# Refining a nanobody against a MaoC-like protein

The target was a MaoC-like domain-containing protein from Hyphomicrobiales, and the binder was a nanobody (VHH).

Target sequence: MSGEIKIGDKLPETVIGPFDAEALARYAEVSGDDNPLHLDDALAARIGLAAPPVHGMKLLAAFEPMLKGWRKDLRLVGLSAKFIQPILRGETVTLSGRVLRASDDEVFVRLFAHGAARTPGVIGEATLRRGTRS

Starting nanobody: QVQLQESGGGLVQAGGSLRLSCAASGIIIRNGVMAWYRQTPGKQRERIAIIFPEGATTYVDSVKGRFTISRDDAKNTMYLQMNSLIPEDTAVYYCNLVRIRKKPLDDFWGRGTQVTVSS

Co-folded model of the target and the binder:
């Protein structure tokens, strides 16, 4: 059983990637997001990127396993993000977070995905609900 | 036919602000990568800010924290908010759109708008 959740608590960090070209091609195929920005090295170079960026929705979706691994007794009821800067193919991605609010029935967390840059590529927010014991 | 039209340039004192607009016609900006470039006489055109279809942005170090690129897909218009301007920001500013879902890749450019920052 997990202990009490407090404002400022850090979520466990999760490392994902780095993603290679095959990983992004597989994601494009299964998700249906075949935007060439994520797949075409010549396009990425043309617009000034060192490599194709990872799909923003792939990064957002990765927060869910991190949250489930943190607290199985909480139910995810909302998840959103702003895409701040691209995280590129080949970068190791660190997912992290902090509790911003916690009540008897609800927990609100701020989430981050960092690639190689010091500033995050994705800033997310999640709302989680407690069980009936609240 | 595709046209990109910049506006909002002009003369401003150091420390001031300007907002540039780039209105697009004949093409939907939602699907492309857009950027602002600037050029001073005798120098190569410099890409200073990029906005991606998902909303992510990048900036060169010289403008980070002072300039903000954005777009309004409903108005088919990109913006550059320029704060804390310094004389080194004096340049012609160009709007750029790269169409990413059509081959061969097409670049589209505006005619440019002059920004002059006086001390």
């Amino acid at each position: 059983m997990s202990g009490e959740i407090k404002i400022g608590d850090k979520l466990p960090e999760t490392v994902i990637g780095p993603f290679d070209a095959e990983a992004l091609a597989r994601y494009a195929e299964v998700s249906g997001d075949d935007n060439p920005l994520h797949l075409d090295d010549a396009l990425a170079a043309r617009i000034g990127l060192a490599a194709p960026p990872v799909h923003g929705m792939k990064l957002l979706a990765a927060f869910e396993p991190m949250l489930k691994g943190w607290r199985k007794d909480l139910r995810l009821v909302g998840l959103s993000a702003k895409f701040i800067q691209p995280i590129l193919r080949g970068e190791t991605v660190t997912l992290s977070g902090r509790v911003l609010r916690a009540s008897d029935d609800e927990v609100f967390v701020r989430l981050f995905a960092h690639g190689a840059a010091r500033t995050p590529g994705v800033i997310g927010e999640a709302t989680l609900r407690r069980g009936t014991r609240s | 036919q595709v046209q990109l039209q910049e506006s909002g340039g002009g003369l401003v004192q150091a420390g001031g602000s300007l907002r540039l607009s780039c209105a697009a016609s004949g093409i939907i900006i939602r699907n492309g990568v857009m950027a602002w470039y600037r050029q001073t006489p005798g120098k190569q055109r410099e890409r200073i800010a990029i906005i991606f279809p998902e909303g992510a942005t990048t900036y060169v170090d010289s403008v980070k924290g002072r300039f903000t690129i954005s777009r309004d897909d409903a108005k088919n218009t990109m913006y550059l908010q320029m704060n804390s301007l310094i004389p080194e920001d004096t340049a012609v500013y160009y709007c750029n759109l790269v169409r990413i879902r059509k081959k061969p890749l097409d670049d589209f450019w505006g005619r440019g708008t002059q920004v002059t920052v006086s001390s």

The target's site included a helical region bearing Pro36, Leu37, Leu43, Arg46 and Ile47, loop residues such as Asn35, Asp40 and Leu49, and a stretch of strand and loop from Phe83 to Pro86. Numbering is sequential along each chain and follows no antibody scheme.

All structures and binding effects here were predicted by computer, not measured in a laboratory. Each step altered the best design so far, called the template, and was compared with it.

## 1. p.Gly55Tyr and p.Thr57Ser

Predicted affinity for the target fell after p.Gly55Tyr and p.Thr57Ser in CDR2. Ser57 kept the backbone hydrogen bond to target Ile84, and Tyr55, like the glycine, only grazed target Phe83. The contacts did not explain the loss, though glycine may have allowed a loop shape that tyrosine resisted. The starting design remained the template.

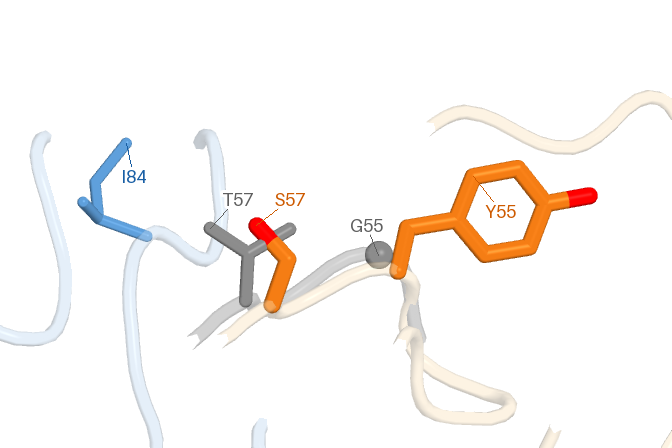
The changes p.Gly55Tyr and p.Thr57Ser near target Ile84, with old side chains gray, new ones orange and target residues blue. The close-ups each come from a single predicted structure, whose polar contacts are dashed; some don't hold up in repeat predictions, and the text doesn't count them.

## 2. p.Val98Ile

With p.Val98Ile in CDR3, the binder was predicted to hold the target about as firmly. Valine had rested against target Ile47, whereas isoleucine only brushed Ile47 and Leu43. Elsewhere, binder Leu105 reached target Arg46, while binder Arg101 lost its salt bridge to target Asp34 and its contact with Asn35. The change was not kept.

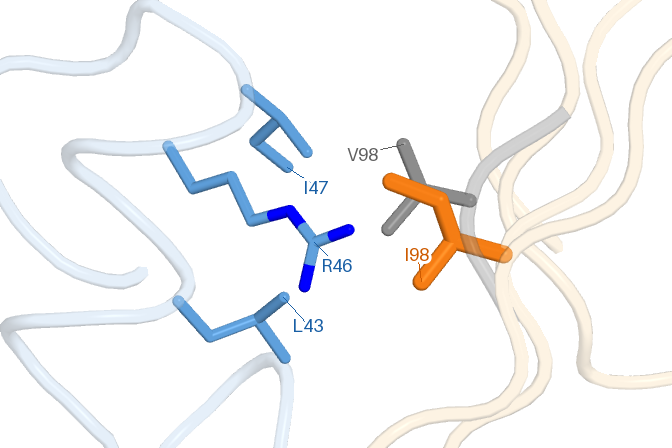
The change p.Val98Ile beside target Leu43, Arg46 and Ile47.

## 3. p.Leu105Tyr

The short version for p.Leu105Tyr in CDR3 was better predicted binding. Leucine had leaned on target Leu43 alone. Tyrosine also lay against target Pro36 and Asp40, hydrogen-bonded to Asp40, and used its backbone to bond with Arg46. A broad ring with a polar tip plausibly suited this partly hydrophobic, partly charged patch. The design became the template, despite losing the salt bridge between binder Arg101 and target Asp34.

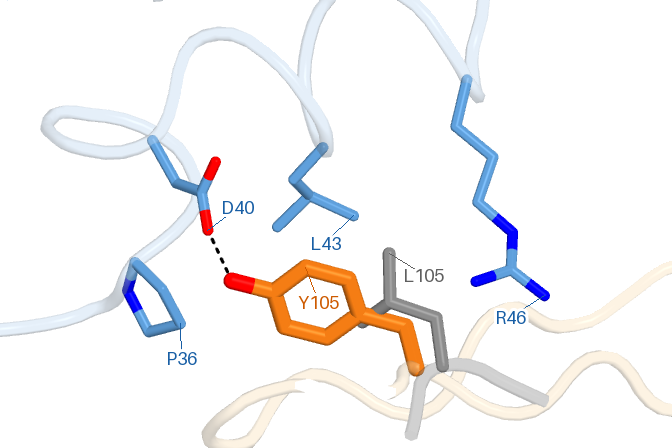
The change p.Leu105Tyr with target Pro36, Asp40, Leu43 and Arg46.

## 4. p.Thr58Ile, p.Val98Ile and p.Ile100Leu

When p.Thr58Ile, p.Val98Ile and p.Ile100Leu were introduced, modelled binding improved. In CDR2, Ile58 met target Pro86 as threonine had, but offered its ring a more hydrophobic partner. In CDR3, Leu100 traded target Leu37 for Pro36 while keeping Leu43, and Ile98 again loosened the contact with target Ile47. The binder's framework Arg47 newly touched target Ile47, and its Ala56 reached target Pro86.

Since p.Val98Ile alone had been neutral, the gain probably involved the other changes, though neither was tested singly. All three entered the template.

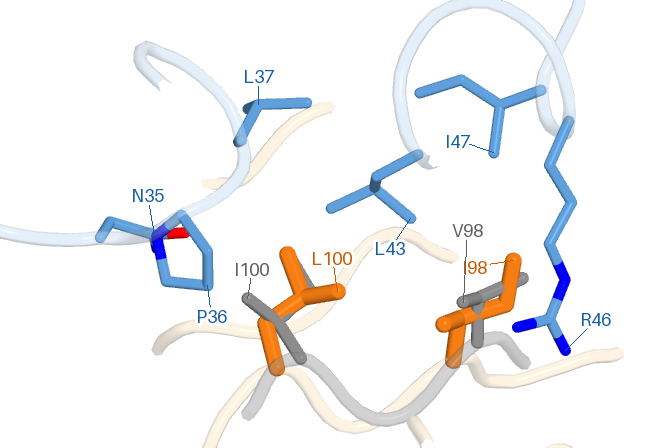
The changes p.Ile100Leu and p.Val98Ile among target Asn35, Pro36, Leu37, Leu43, Arg46 and Ile47.

## 5. p.Ala56Leu and p.Ile98Tyr

Predicted affinity dropped sharply after p.Ala56Leu and p.Ile98Tyr. In the template, Ala56 of CDR2 nestled against target Phe83, Gln85 and Pro86, with a backbone hydrogen bond to Phe83, while Ile98 skimmed the target's helical region. The variant could not be placed reliably on the target, so its contacts were unknown. Either larger side chain might have crowded the interface, and both were discarded.

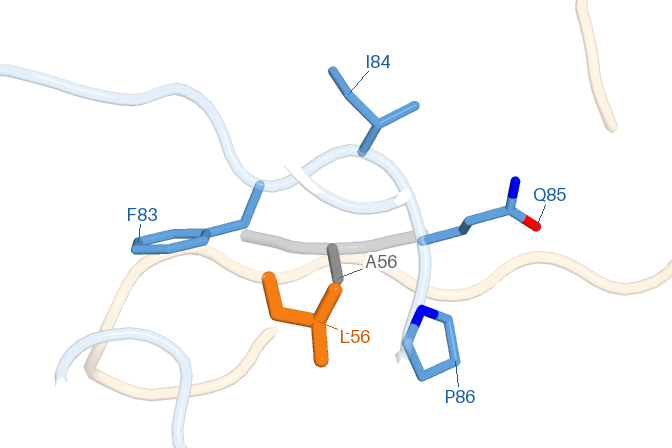
The change p.Ala56Leu with target Phe83, Ile84, Gln85 and Pro86.

## 6. p.Arg99Asp and p.Leu100Pro

With p.Arg99Asp and p.Leu100Pro in CDR3, the modelled binder held the target more firmly. Position 99 made no lasting target contact before or after, and Pro100 touched target Asn35 in place of Pro36 and Leu43. These contacts gave no clear reason for the gain. Proline may have stiffened the loop in a useful shape, or the charge reversal may have helped indirectly. Both changes were carried forward.

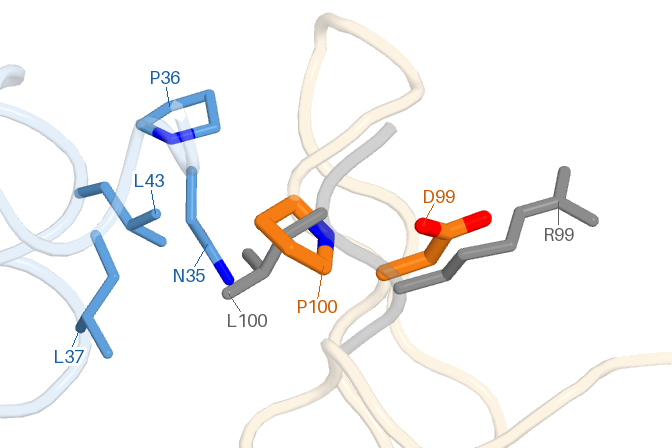
The changes p.Leu100Pro and p.Arg99Asp with target Asn35, Pro36, Leu37 and Leu43.

## 7. p.Phe52Ser

For p.Phe52Ser in CDR2, the prediction in short was worse binding. Phenylalanine had spanned target Leu37, Ile47, Leu49 and Pro86, but serine scarcely reached Leu37. Hydrogen bonds from binder Glu54 to target Met57 and from binder Ala56 to target Phe83 also disappeared. A small polar residue probably left this hydrophobic patch unfilled and unsettled the loop. The template kept Phe52.

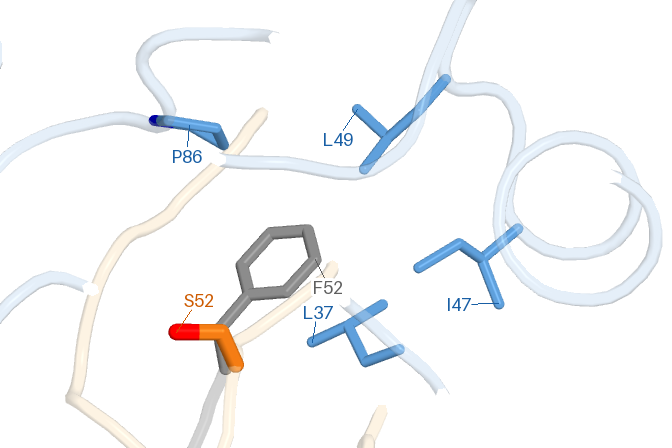
The change p.Phe52Ser with target Leu37, Ile47, Leu49 and Pro86.

## 8. p.Asp106Ala

When p.Asp106Ala was introduced into CDR3, computed binding stayed about the same. Both residues made only glancing contact with target Arg46, whose salt bridge came from binder Asp107. The charge at position 106 therefore seemed dispensable. The template was unchanged.

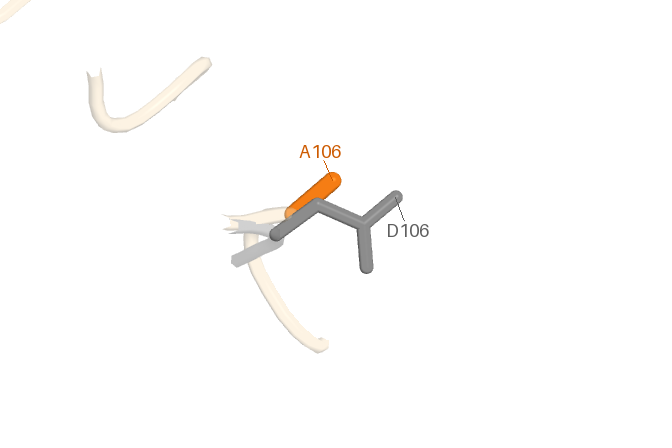
The change p.Asp106Ala, with no target residue near enough to be drawn.

## 9. p.Tyr105Trp

Predicted affinity was essentially unchanged after p.Tyr105Trp. Tryptophan still lay against target Asp40 and Leu43 and kept the backbone hydrogen bond to Arg46. It exchanged target Pro36 for Ala42 and lost the hydrogen bond to Asp40, while binder Pro100 and Arg101 picked up Pro36. This suggested that a broad aromatic face mattered more than tyrosine's hydroxyl. Tyr105 stayed in the template.

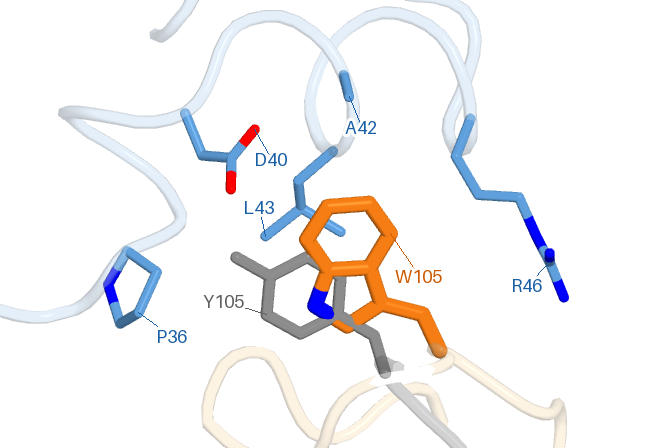
The change p.Tyr105Trp with target Pro36, Asp40, Ala42, Leu43 and Arg46.

## 10. p.Asn31Gln and p.Ile98Val

With p.Asn31Gln and p.Ile98Val, the binder was expected to hold on about as firmly. Position 31 in CDR1 hydrogen-bonded to target Asn35 through its backbone, which glutamine could do equally well. Val98 regained closer contact with target Ile47, but as in step 2, valine and isoleucine appeared interchangeable. Neither change was adopted.

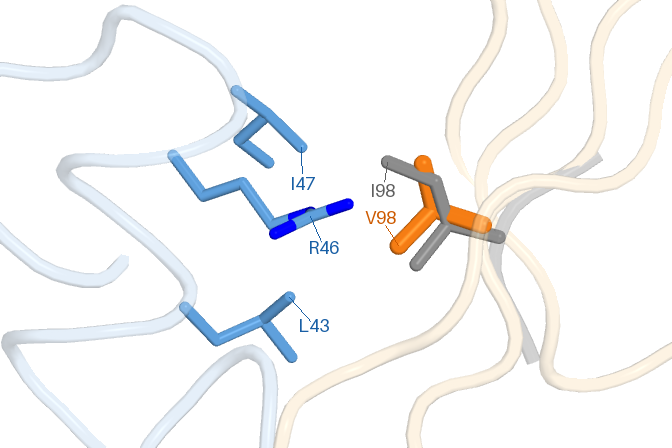
The change p.Ile98Val beside target Leu43, Arg46 and Ile47.

## 11. p.Phe52Leu

The short version for p.Phe52Leu was little or no shift in predicted binding. Leucine kept target Leu37 and Pro86 and added the target's Pro53, but gave up Ile47 and Leu49. Binder Ile50 and Ile58, respectively, covered those two, and binder Arg47 hydrogen-bonded to the backbone of target Arg46. Neighbors thus seemed to compensate for a smaller hydrophobic residue. The template retained phenylalanine.

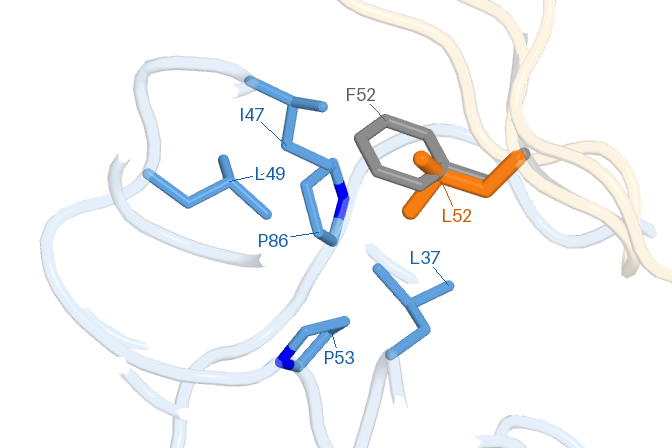
The change p.Phe52Leu with target Leu37, Ile47, Leu49, Pro53 and Pro86.

## 12. p.Val33Phe, p.Gly55Ala and p.Ile58Asp

When p.Val33Phe, p.Gly55Ala and p.Ile58Asp were introduced, modelled binding weakened greatly. In CDR1, Phe33 added target Asn35 and Leu43 to valine's contacts with Leu37 and Ile47. Ala55 still only grazed target Phe83, and Asp58 lost hold of target Pro86. CDR2 also lost its hydrogen bonds to target Met57 and Phe83, and binder Pro53 left target Leu37.

The bulky ring may have displaced CDR2, or aspartate may have been a poor partner for a nonpolar proline, but no single change could be blamed. All were dropped.

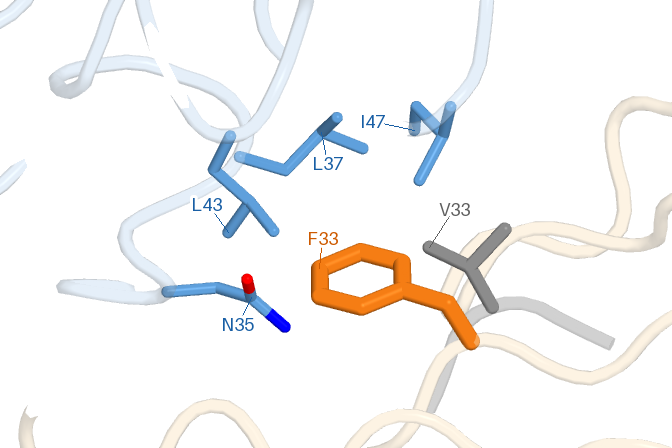
The change p.Val33Phe with target Asn35, Leu37, Leu43 and Ile47.

## 13. p.Phe52Tyr and p.Ile98Trp

Computed affinity was much reduced after p.Phe52Tyr and p.Ile98Trp. Tyr52 kept phenylalanine's contacts, and Trp98 pressed against target Leu43, Arg46 and Ile47, which isoleucine had only skimmed. However, binder Asn31 lost its hydrogen bond to target Asn35, and binder Val33 left target Leu37 and Ile47. Tryptophan may have wedged CDR1 away, although placing tyrosine's hydroxyl in a hydrophobic patch could also have been costly. The template stood.

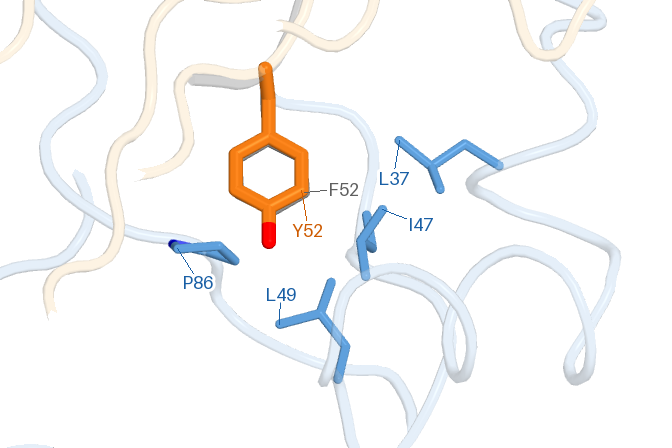
The change p.Phe52Tyr with target Leu37, Ile47, Leu49 and Pro86.

## 14. p.Gly55Asn, p.Pro100Arg and p.Tyr105Gly

With p.Gly55Asn, p.Pro100Arg and p.Tyr105Gly, the binder's predicted hold was far weaker. Asn55 remained at the fringe of target Phe83, while Arg100 gained a hydrogen bond to target Asn35 and contact with Pro36. Gly105 lost the tyrosine's packing and hydrogen bonds, merely brushing target Arg46. Given step 3, the missing ring was the likeliest cause, though it was not isolated here. None of the changes was kept.

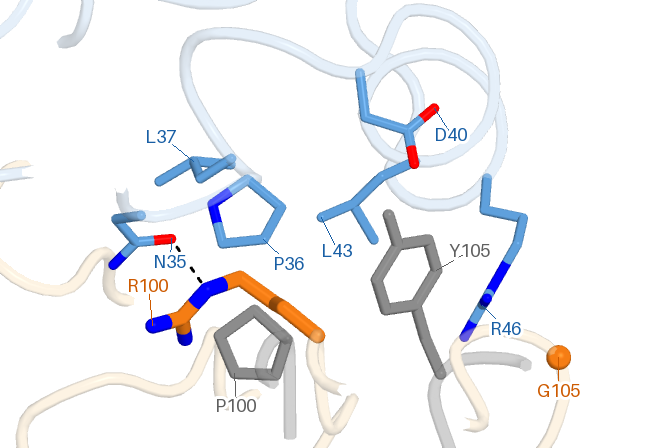
The changes p.Pro100Arg and p.Tyr105Gly among target Asn35, Pro36, Leu37, Asp40, Leu43 and Arg46.

## 15. p.Phe52Met

For p.Phe52Met, the prediction in short was similar binding. Methionine retained target Leu37, Leu49 and Pro86 but not Ile47. As with leucine, binder Ile58 reached target Leu49 and binder Arg47 bonded to the backbone of target Arg46. Hydrophobic bulk apparently sufficed here without a ring. The template again kept Phe52.

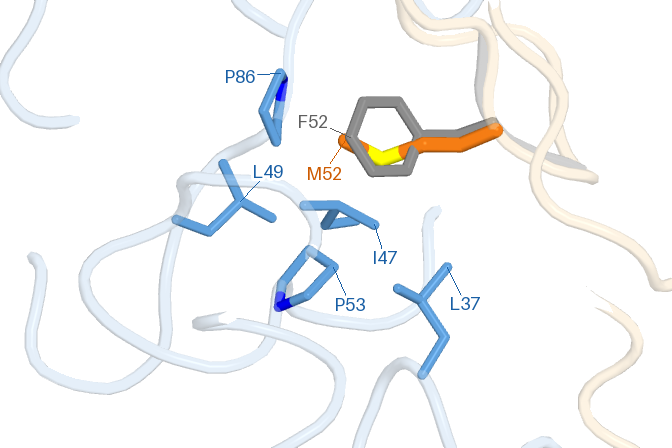
The change p.Phe52Met with target Leu37, Ile47, Leu49, Pro53 and Pro86.

## The resulting design

The best design was the template established in step 6, carrying p.Thr58Ile, p.Val98Ile, p.Arg99Asp, p.Ile100Pro and p.Leu105Tyr relative to the start. It was predicted to bind far better than the starting nanobody, and its interface was modelled with confidence.

Final nanobody: QVQLQESGGGLVQAGGSLRLSCAASGIIIRNGVMAWYRQTPGKQRERIAIIFPEGATIYVDSVKGRFTISRDDAKNTMYLQMNSLIPEDTAVYYCNLIDPRKKPYDDFWGRGTQVTVSS

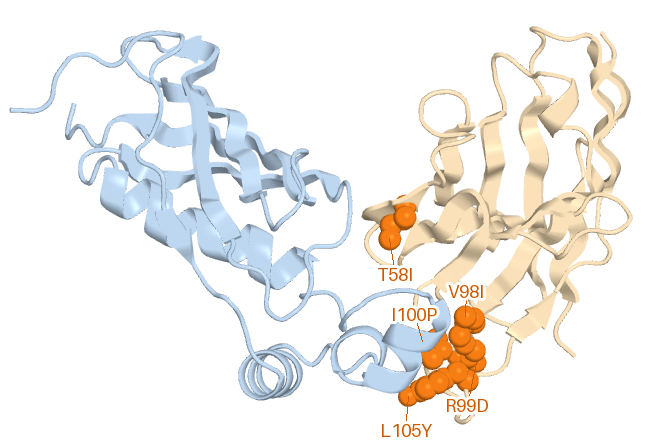
The whole final complex, with the target pale blue, the binder pale orange and side chains that differ from the start as orange spheres.

## What the predictions favored

The clearest preferences lay at two binder positions. Position 52 favored a sizeable hydrophobic residue against target Leu37 and Pro86, with phenylalanine, leucine and methionine all serving. Position 105 favored tyrosine or tryptophan over target Asp40 and Leu43. Ile58 and the Asp99–Pro100 pair also belonged to improved designs, but arrived only in combinations.

Around these, the final model paired the backbones of binder Ala56 and Thr57 with target Phe83 and Ile84, and joined binder Asp107 to target Arg46 by a salt bridge.

The predictions disfavored serine at binder position 52. Less certainly, because the changes came in groups, they argued against removing the ring at 105, placing an acid at 58, replacing Gly55, or enlarging Val33 or Ala56. With the same caveat, they favored valine or isoleucine over a large aromatic residue at position 98.